# Side-chain chemistry at a minibinder interface with RsfS

The binding site on the bacterial ribosomal silencing factor RsfS sets greasy and charged chemistry side by side. Aromatic and aliphatic side chains lie across its strands, while acidic residues and exposed backbone groups run along the margins. A binder has to cover the nonpolar surface without stripping water from polar groups and leaving them unpartnered.

Target sequence: MREQAIDTQEQARLAFEACIDKKGQDIRLLGVGDLTIVAEYFVICTALSPQQARGIAEAVRHTLKEKCGRLPLAIEGGDSGWWVLVDYGDFICHIFLEEARQYYAIEQTWADARELAKFDARLLRKAE

Starting 77-residue minibinder: MKRMIFRGKTAYVRSENPDREDILRNGPIGFLAYLLLEPGRDEMTFRDKDGDEWLMRVEPDDDPDILHVTLRLLERN

Computed backbone of the complex, before any changes:
């Protein structure tokens, strides 16, 4: 039996890192497989503009193609840039404008999710 | 009415507001409809990019791979 060279959690982590590389805000990697049939992991990221949201989504797509040979099953919301969703099946990357992130409250729906990683550049600016 | 496929499910999606069929092309409708497959959920509200509030309702079909989705405008921003 052959298995993937890079497992799903690692693939989701690469997507998480692509969000960091493109200056995404308040980035989280959540394990949601115990809570929903939708996916095993969510990557959640805030973008400051529709243009940045599309740029982050493209960076995720590029990274997963280059490092894992994977293409998304679907990309939704790219035209508006308000909520861009990149669906890989096993994990989903959500890129929101701040207002959309607050309206959908997706993290409250899965508040019991295991947080596997978090990055917030604003916390880095708290150094003396 | 829009027929769309998301993760092997066929969703028949319609707007109950005939002057607002634009909602069928905006946002991640496939994901939202798929989310409502979880037990205990068959409707949710969401806001579109203009701040308008919508009700999404999903009804199952006898075929487990088919979904019936309706969108109703609740409030304009």
């Amino acid at each position: 039996m052959r298995e993937q060279a890079i497992d799903t959690q690692e693939q989701a982590r690469l997507a998480f890192e692509a969000c960091i590389d493109k200056k995404g805000q308040d980035i989280r990697l959540l394990g949601v497989g115990d809570l929903t049939i939708v996916a095993e992991y969510f990557v959640i990221c805030t973008a400051l503009s529709p243009q940045q949201a599309r740029g982050i989504a493209e960076a995720v797509r590029h990274t997963l193609k280059e490092k894992c040979g994977r293409l998304p099953l679907a990309i939704e919301g790219g035209d508006s840039g308000w909520w861009v969703l990149v669906d890989y099946g096993d994990f989903i990357c959500h890129i929101f404008l701040e207002e959309a992130r607050q309206y959908y409250a997706i993290e409250q729906t899965w508040a019991d999710a295991r947080e596997l990683a978090k990055f917030d550049a604003r916390l880095l600016r708290k150094a003396e | 009415m829009k027929r769309m496929i998301f993760r092997g499910k066929t969703a028949y999606v319609r707007s109950e507001n005939p002057d607002r069929e634009d909602i069928l092309r905006n946002g991640p409708i496939g994901f939202l409809a798929y989310l409502l497959l979880e037990p205990g959920r068959d409707e949710m509200t969401f806001r579109d990019k203009d701040g308008d509030e919508w009700l999404m309702r999903v009804e199952p079909d006898d075929d487990p791979d088919i979904l019936h989705v309706t969108l109703r405008l609740l409030e304009r921003n």

All structures and effects reported here come from computation, not measurement. In the starting model, binder helix 2 lies across the target's strands, with loops and strands of the binder on either side. Every mutation is in the binder, and each mutant is built from and compared with the working design, the best one found up to that point.

## The central helix and its flanking loops

In the P28A/E38K mutant, interaction with the target is predicted to be disfavoured. Binder P28 originally rests against target E76, W83 and L85, and binder E38 hydrogen-bonds to target T36. Alanine offers less surface than the proline ring, and lysine cannot accept a hydrogen bond. The mutant has no reliable bound model, so neither explanation can be checked.

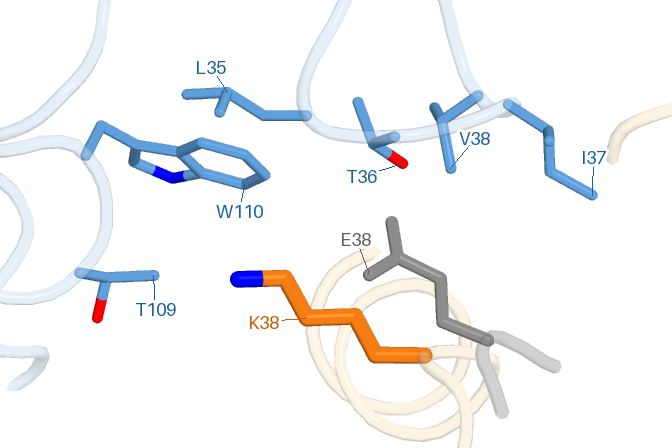
E38K near target T36, I37 and V38, with the old side chain gray, the new one orange and target residues blue. Throughout, dashed lines are the polar contacts of just the one model drawn; the text counts only contacts that most of the models share.

Incorporating A11V, I29V and G30I is expected to reduce affinity. Binder A11 has no lasting target contact and I29 only grazes target E76, but the backbone of G30 hydrogen-bonds to that glutamate. A branched side chain may obstruct such a close approach, although the mutant's placement is too uncertain to show this.

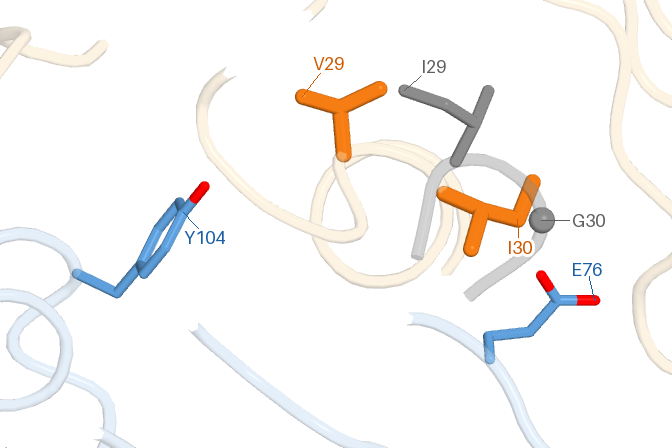
G30I and I29V with target E76 and Y104.

Predicted binding of the R7Q/G27M mutant is greatly improved. Binder G27 hardly reaches target G77, whereas methionine packs against target W82, W83 and Y104. Its flexible, polarizable side chain is well suited to such aromatic surfaces. At position 7, glutamine replaces arginine's salt bridge to target D87 with hydrogen bonds and keeps the bond to the target G89 backbone. Binder R25 also gains a salt bridge to target D79, while binder E38 loses its bond to target T36. The credit cannot be divided between the mutations, and both enter the working design.

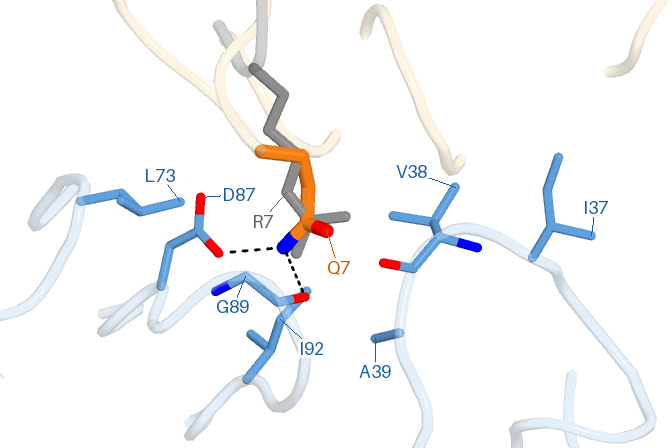
R7Q among target V38, D87 and G89.

The computed affinity conferred by I23V, R25D and K49P trails that of the working design. Aspartate at binder position 25 turns the salt bridge with target D79 into a meeting of like charges. P49 keeps lysine's contact with target W82 but not S80, and position 23 stays clear of the target. Repulsion may contribute, but it is not separated from the other changes.

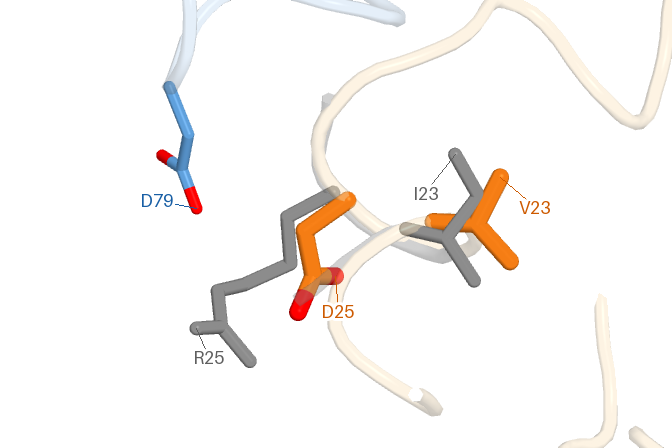
R25D and I23V, shown with target D79.

The F31Y/L32G mutant's modelled grip on the target is far looser than before, and no dependable pose emerges. In the working design, binder F31 sits against target W83, L85, H94 and W110, and L32 also covers W83. Tyrosine would bring a hydroxyl into largely nonpolar surroundings, while glycine removes a packing side chain and tends to destabilize helices. Either could account for the loss.

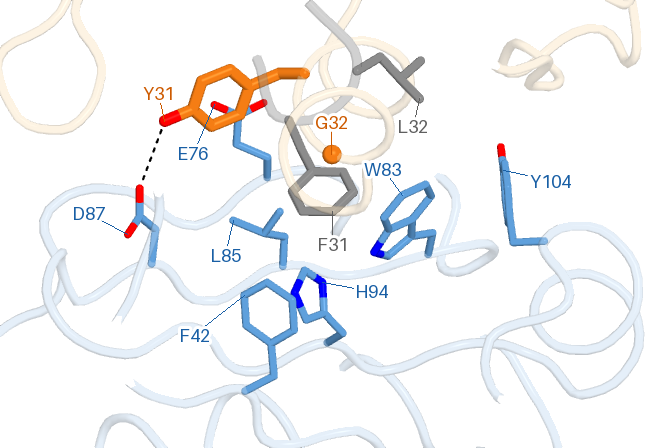
F31Y and L32G with target W83, L85, H94 and neighbouring residues.

## The acidic margins of the site

With R25H and K49T, interaction is predicted to be strongly disfavoured. Binder H25, shorter than arginine and mostly neutral, still touches target D79 but forms no salt bridge. T49 retains target W82 and loses S80. These modest contact changes do not readily explain so large a drop.

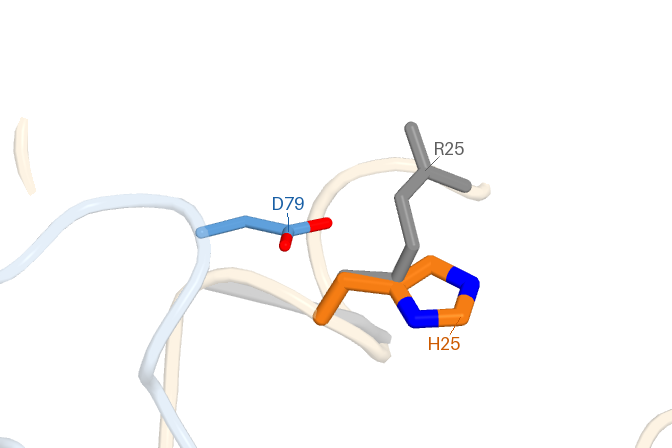
R25H beside target D79.

Introducing Q7A and P28A is expected to reduce affinity sharply, and the binder's position becomes uncertain. Alanine cannot make the side-chain hydrogen bonds of binder Q7 to target D87 and G89. It also offers less than the P28 ring to target W83 and L85. Both mutants carrying P28A fare poorly, which implicates the proline without isolating it.

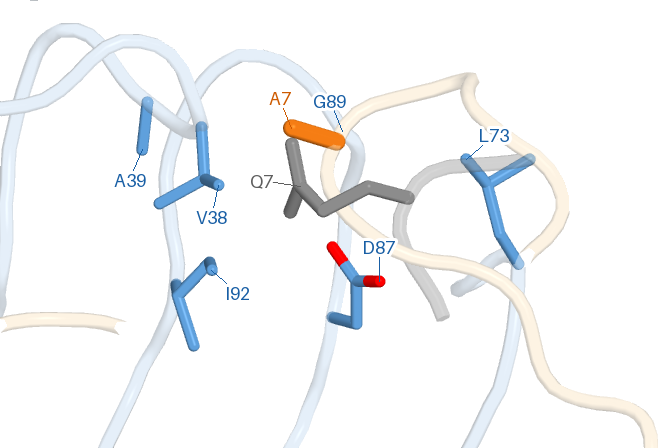
Q7A near target V38, D87 and G89.

In binding terms, the Q7R/L67R mutant is computed to be severely impaired, with no trustworthy bound model. Arginine displaces the glutamine that bonds to target D87, yet it paired with that same aspartate in the starting design. Binder L67, in strand 5, has no persistent target contact. A charge there might disturb the binder's own fold, but the contacts leave the cause open.

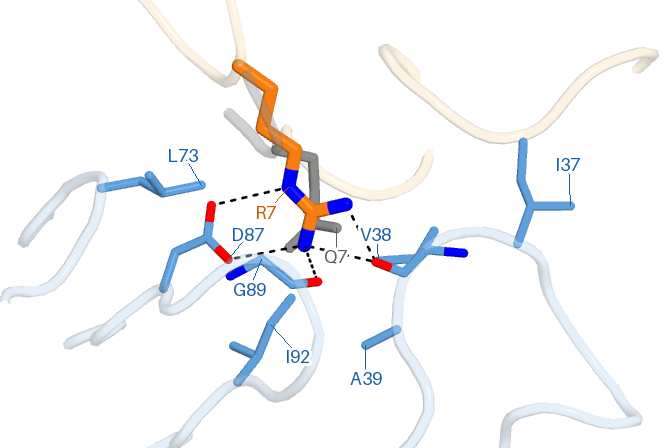
Q7R near target V38, D87 and G89.

The predicted affinity conferred by Q7Y and L35F roughly equals that of the working design, which is retained. Binder Y7 gives up glutamine's hydrogen bonds and touches only target V38. The larger F35 keeps leucine's contacts with target V38 and W110 and extends to F42 and I92. Binder F31 also reaches target F42 but loses its backbone bond to E76. Added nonpolar packing may offset the lost polar contacts.

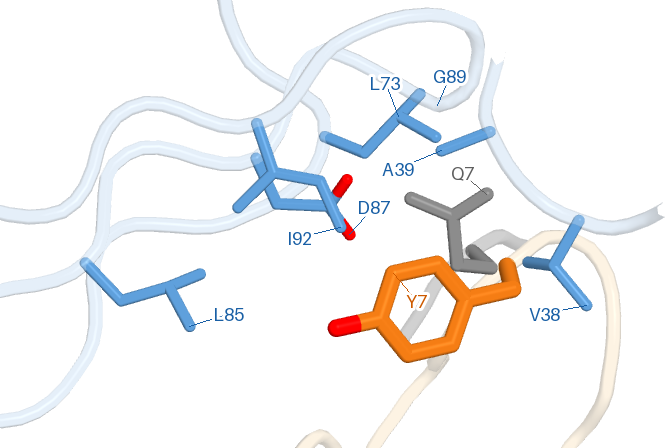
Q7Y with target V38, D87 and G89.

The Q7K/P28N mutant's grip is expected to be much looser than before. Lysine could in principle pair with target D87, but it lacks the amide that lets binder Q7 both donate and accept hydrogen bonds. Asparagine replaces the rigid P28 ring with a polar group beside target W83 and L85. With no convincing pose, these remain possible causes only.

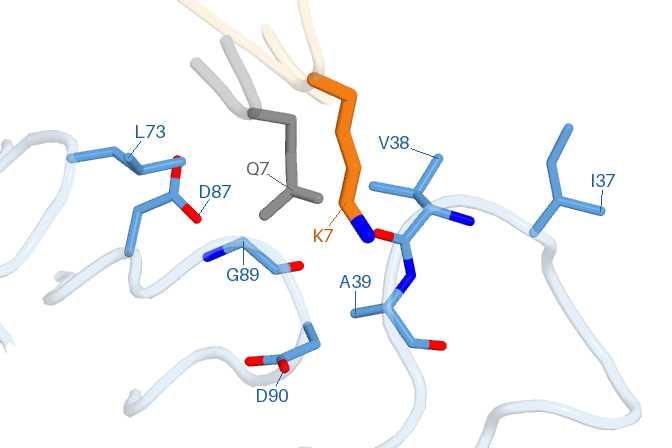
Q7K near target D87, G89 and D90, with the mutant laid onto the earlier design's pose.

Under K9I, R25D and L67R together, modelled interaction is heavily disfavoured and the binding mode is unresolved. Of the original binder residues, only R25 holds a steady contact, pairing with target D79. The earlier R25D mutant kept a defined pose, so that charge reversal alone seems insufficient. L67R is shared with another severe loss, again suggesting an indirect effect through the fold.

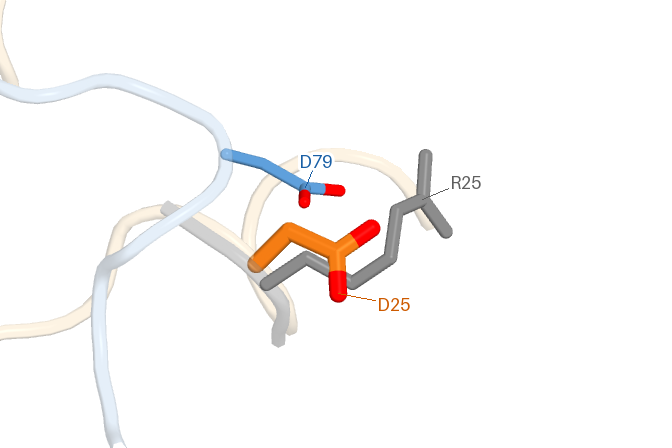
R25D beside target D79, with the mutant laid onto the earlier design's pose.

Incorporating Q7Y, R25Y and L36I is predicted to lower affinity. Binder Y7 packs against target I37 and V38 and bonds to the I37 backbone, but leaves D87. Y25 abandons target D79 and only brushes G77. I36 loses leucine's contact with target Y104, although binder L32 now reaches that ring, and binder F31 again loses its bond to target E76. The losses on several sides appear to outweigh the new contacts.

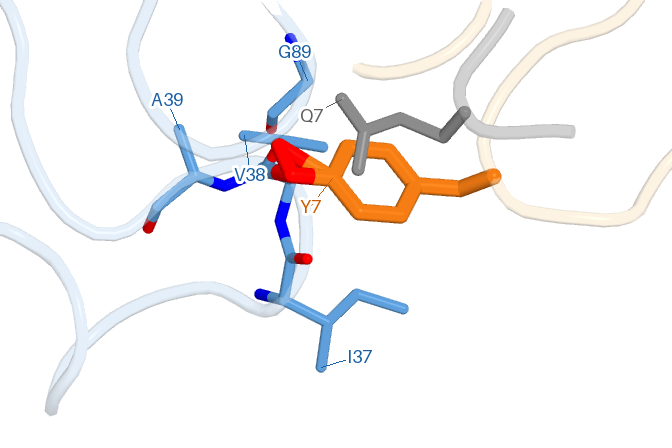
Q7Y with target I37 and V38, with the old binder laid onto the new pose.

## The aromatic edge of the site

Computed binding of the I29V/R47Y mutant is badly impaired, and it cannot be placed with confidence. Binder R47, in strand 3, lies against target Y103 while its backbone hydrogen-bonds to target Y104. A rigid ring may fit there less well than arginine's flexible chain. I29 scarcely meets the target, but its mutation appears in both this and an earlier unplaced mutant and cannot be dismissed.

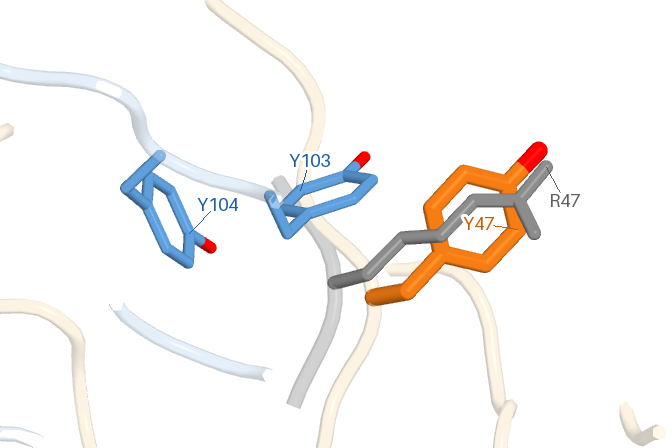
R47Y near target Y103 and Y104, with the mutant laid onto the earlier design's pose.

The affinity expected from R25Q and D48Q falls short of the working design's. Binder Q25 stays against target D79 without the salt bridge. Position 48 only skims target W82 before and after, but neighbouring binder K49 loses target S80. Weaker attachment to this target loop is a plausible cause, though neither mutation is tested alone.

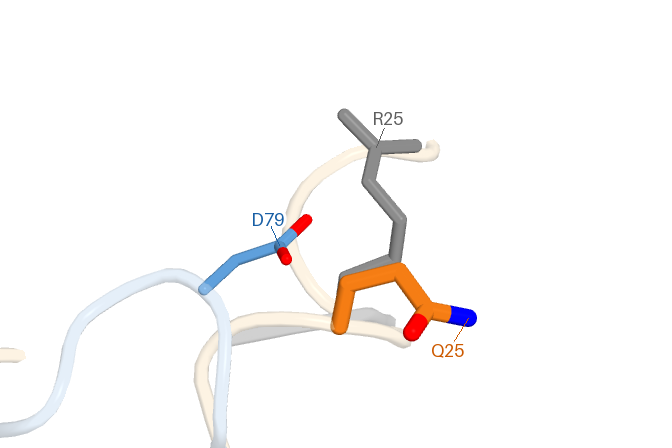
R25Q beside target D79.

The F46I/K49R mutant's predicted grip is about as tight as before, and the working design stands. Binder I46 keeps little of phenylalanine's contact with target Y104. R49 remains on target W82 and replaces lysine's packing against S80 with a hydrogen bond to that residue's backbone. The changes may cancel, or each may matter little.

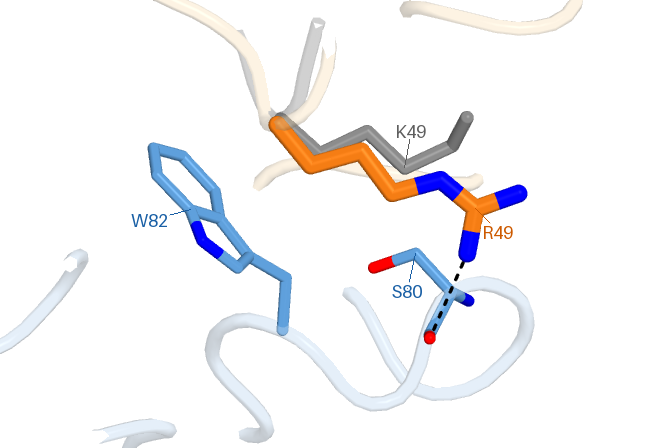
K49R with target S80 and W82.

For the G8A/P28W/L35I mutant, interaction is computed to be strongly disfavoured, with no credible pose. Tryptophan may be too bulky for the space that binder P28 fills against target E76, W83 and L85. Isoleucine also alters the shape that binder L35 presents to target V38 and W110. Binder G8 only grazes target L73, but alanine could restrict its loop. Replacements for P28 now include small, polar and large residues, always in company and always with a loss.

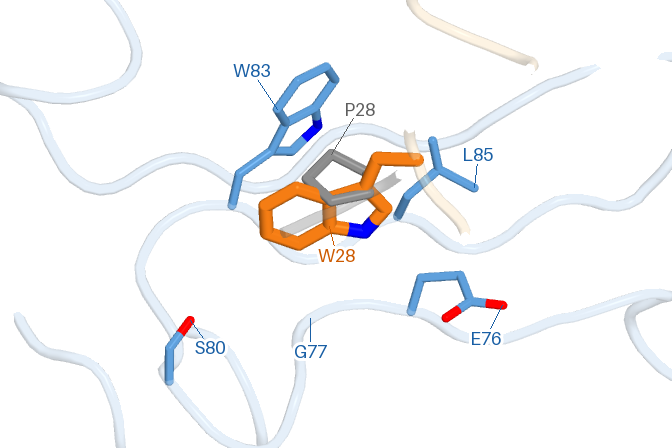
P28W near target E76, W83 and L85.

## Helix 1 and the target's D79–S80 loop

Introducing R25K, P39Q and K49P is predicted to boost affinity. Binder K25 packs against target D79 and trades arginine's salt bridge for a hydrogen bond between the two backbones. P49 preserves contact with target S80 and W82. Q39 stays off the target, but removing a proline may relax helix 2, where binder E38 regains its bond to target T36 and F31 reaches target F42. K49P also occurred in a poorer mutant, so its own effect is unclear. All three mutations are carried forward.

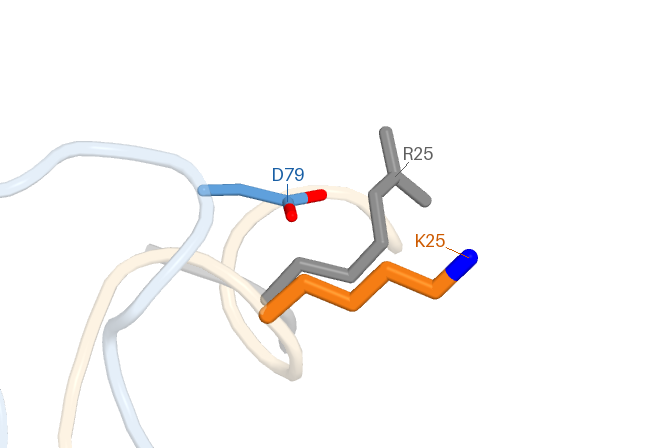
R25K beside target D79.

Modelled binding of the N26S/L74I mutant is improved, and it becomes the working design. Binder S26 keeps asparagine's backbone hydrogen bond to target S80 but sheds its packing there, and position 74 has no steady contact in either form. Elsewhere, binder K2 gains a salt bridge to target E76, while binder F6 and Q7 move onto target I37, with F6 leaving D87 and I92. The local contacts do not explain the gain, which may reflect a shift in how the binder sits.

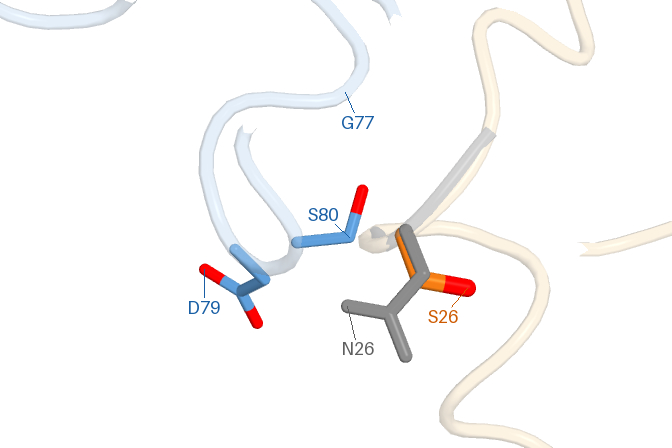
N26S with target G77, D79 and S80.

The computed affinity conferred by K25D and R57T is about level with that of the working design, so neither is adopted. Binder D25 retains the packing and backbone bond to target D79 despite their like charges. Position 57 remains out of contact, and the salt bridge from binder K2 disappears as F6 returns to target D87 and I92. In this background, backbone pairing seems to matter more than charge at position 25.

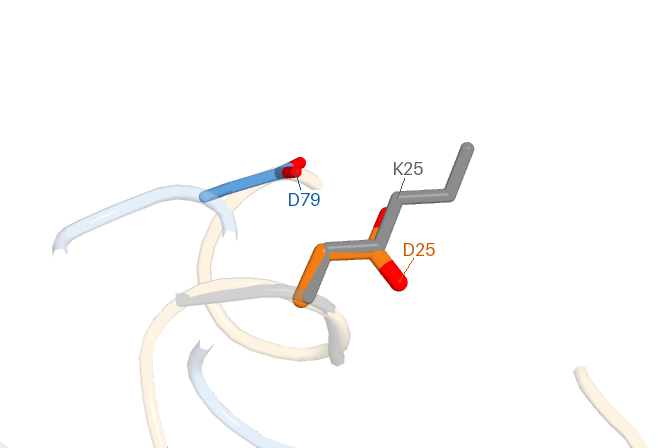
K25D beside target D79.

## The complete interface

The best design overall carries R7Q, R25K, N26S, G27M, P39Q, K49P and L74I. It has a confidently modelled interface and is predicted to bind far better than the starting design.

Final sequence: MKRMIFQGKTAYVRSENPDREDILKSMPIGFLAYLLLEQGRDEMTFRDPDGDEWLMRVEPDDDPDILHVTLRLIERN

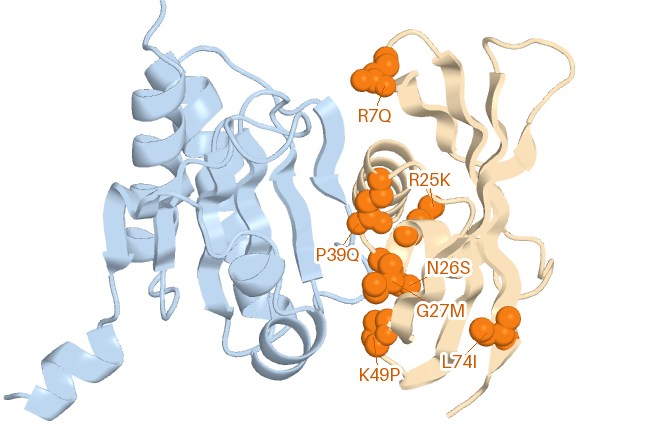
The final complex, with the target pale blue, the binder pale orange and side chains that differ from the start as orange spheres.

The predictions favour a nonpolar centre built around target W83 and L85. Binder P28 supplies a compact ring there, F31 spreads across both residues and on to target V38, F42, I92 and H94, and L32 adds cover on W83. A long, flexible hydrophobe at position 27 fits among target W82, W83 and Y104. Position 35 contacts target W110 as leucine, and phenylalanine is tolerated alongside Q7Y.

Around this centre, the models favour backbone hydrogen bonds: binder G30 and F31 to target E76, positions 25 and 26 to target D79 and S80, and R47 to target Y104. Binder K2 and E38 add side-chain bonds to target E76 and T36. Position 49 lies against target W82 as lysine, arginine or proline. Glutamine at position 7 and lysine at 25 belong to the best combination, but the glutamine's partners shift between designs, and a salt bridge to target D79 appears dispensable.

The changes to avoid, according to the predictions, are replacing binder P28, adding bulk at G30, making F31 more polar while removing the L32 side chain, and placing tyrosine at 47 or arginine at 67. Because every mutant combines mutations, these cautions are inferences from combinations and may not hold for each residue alone.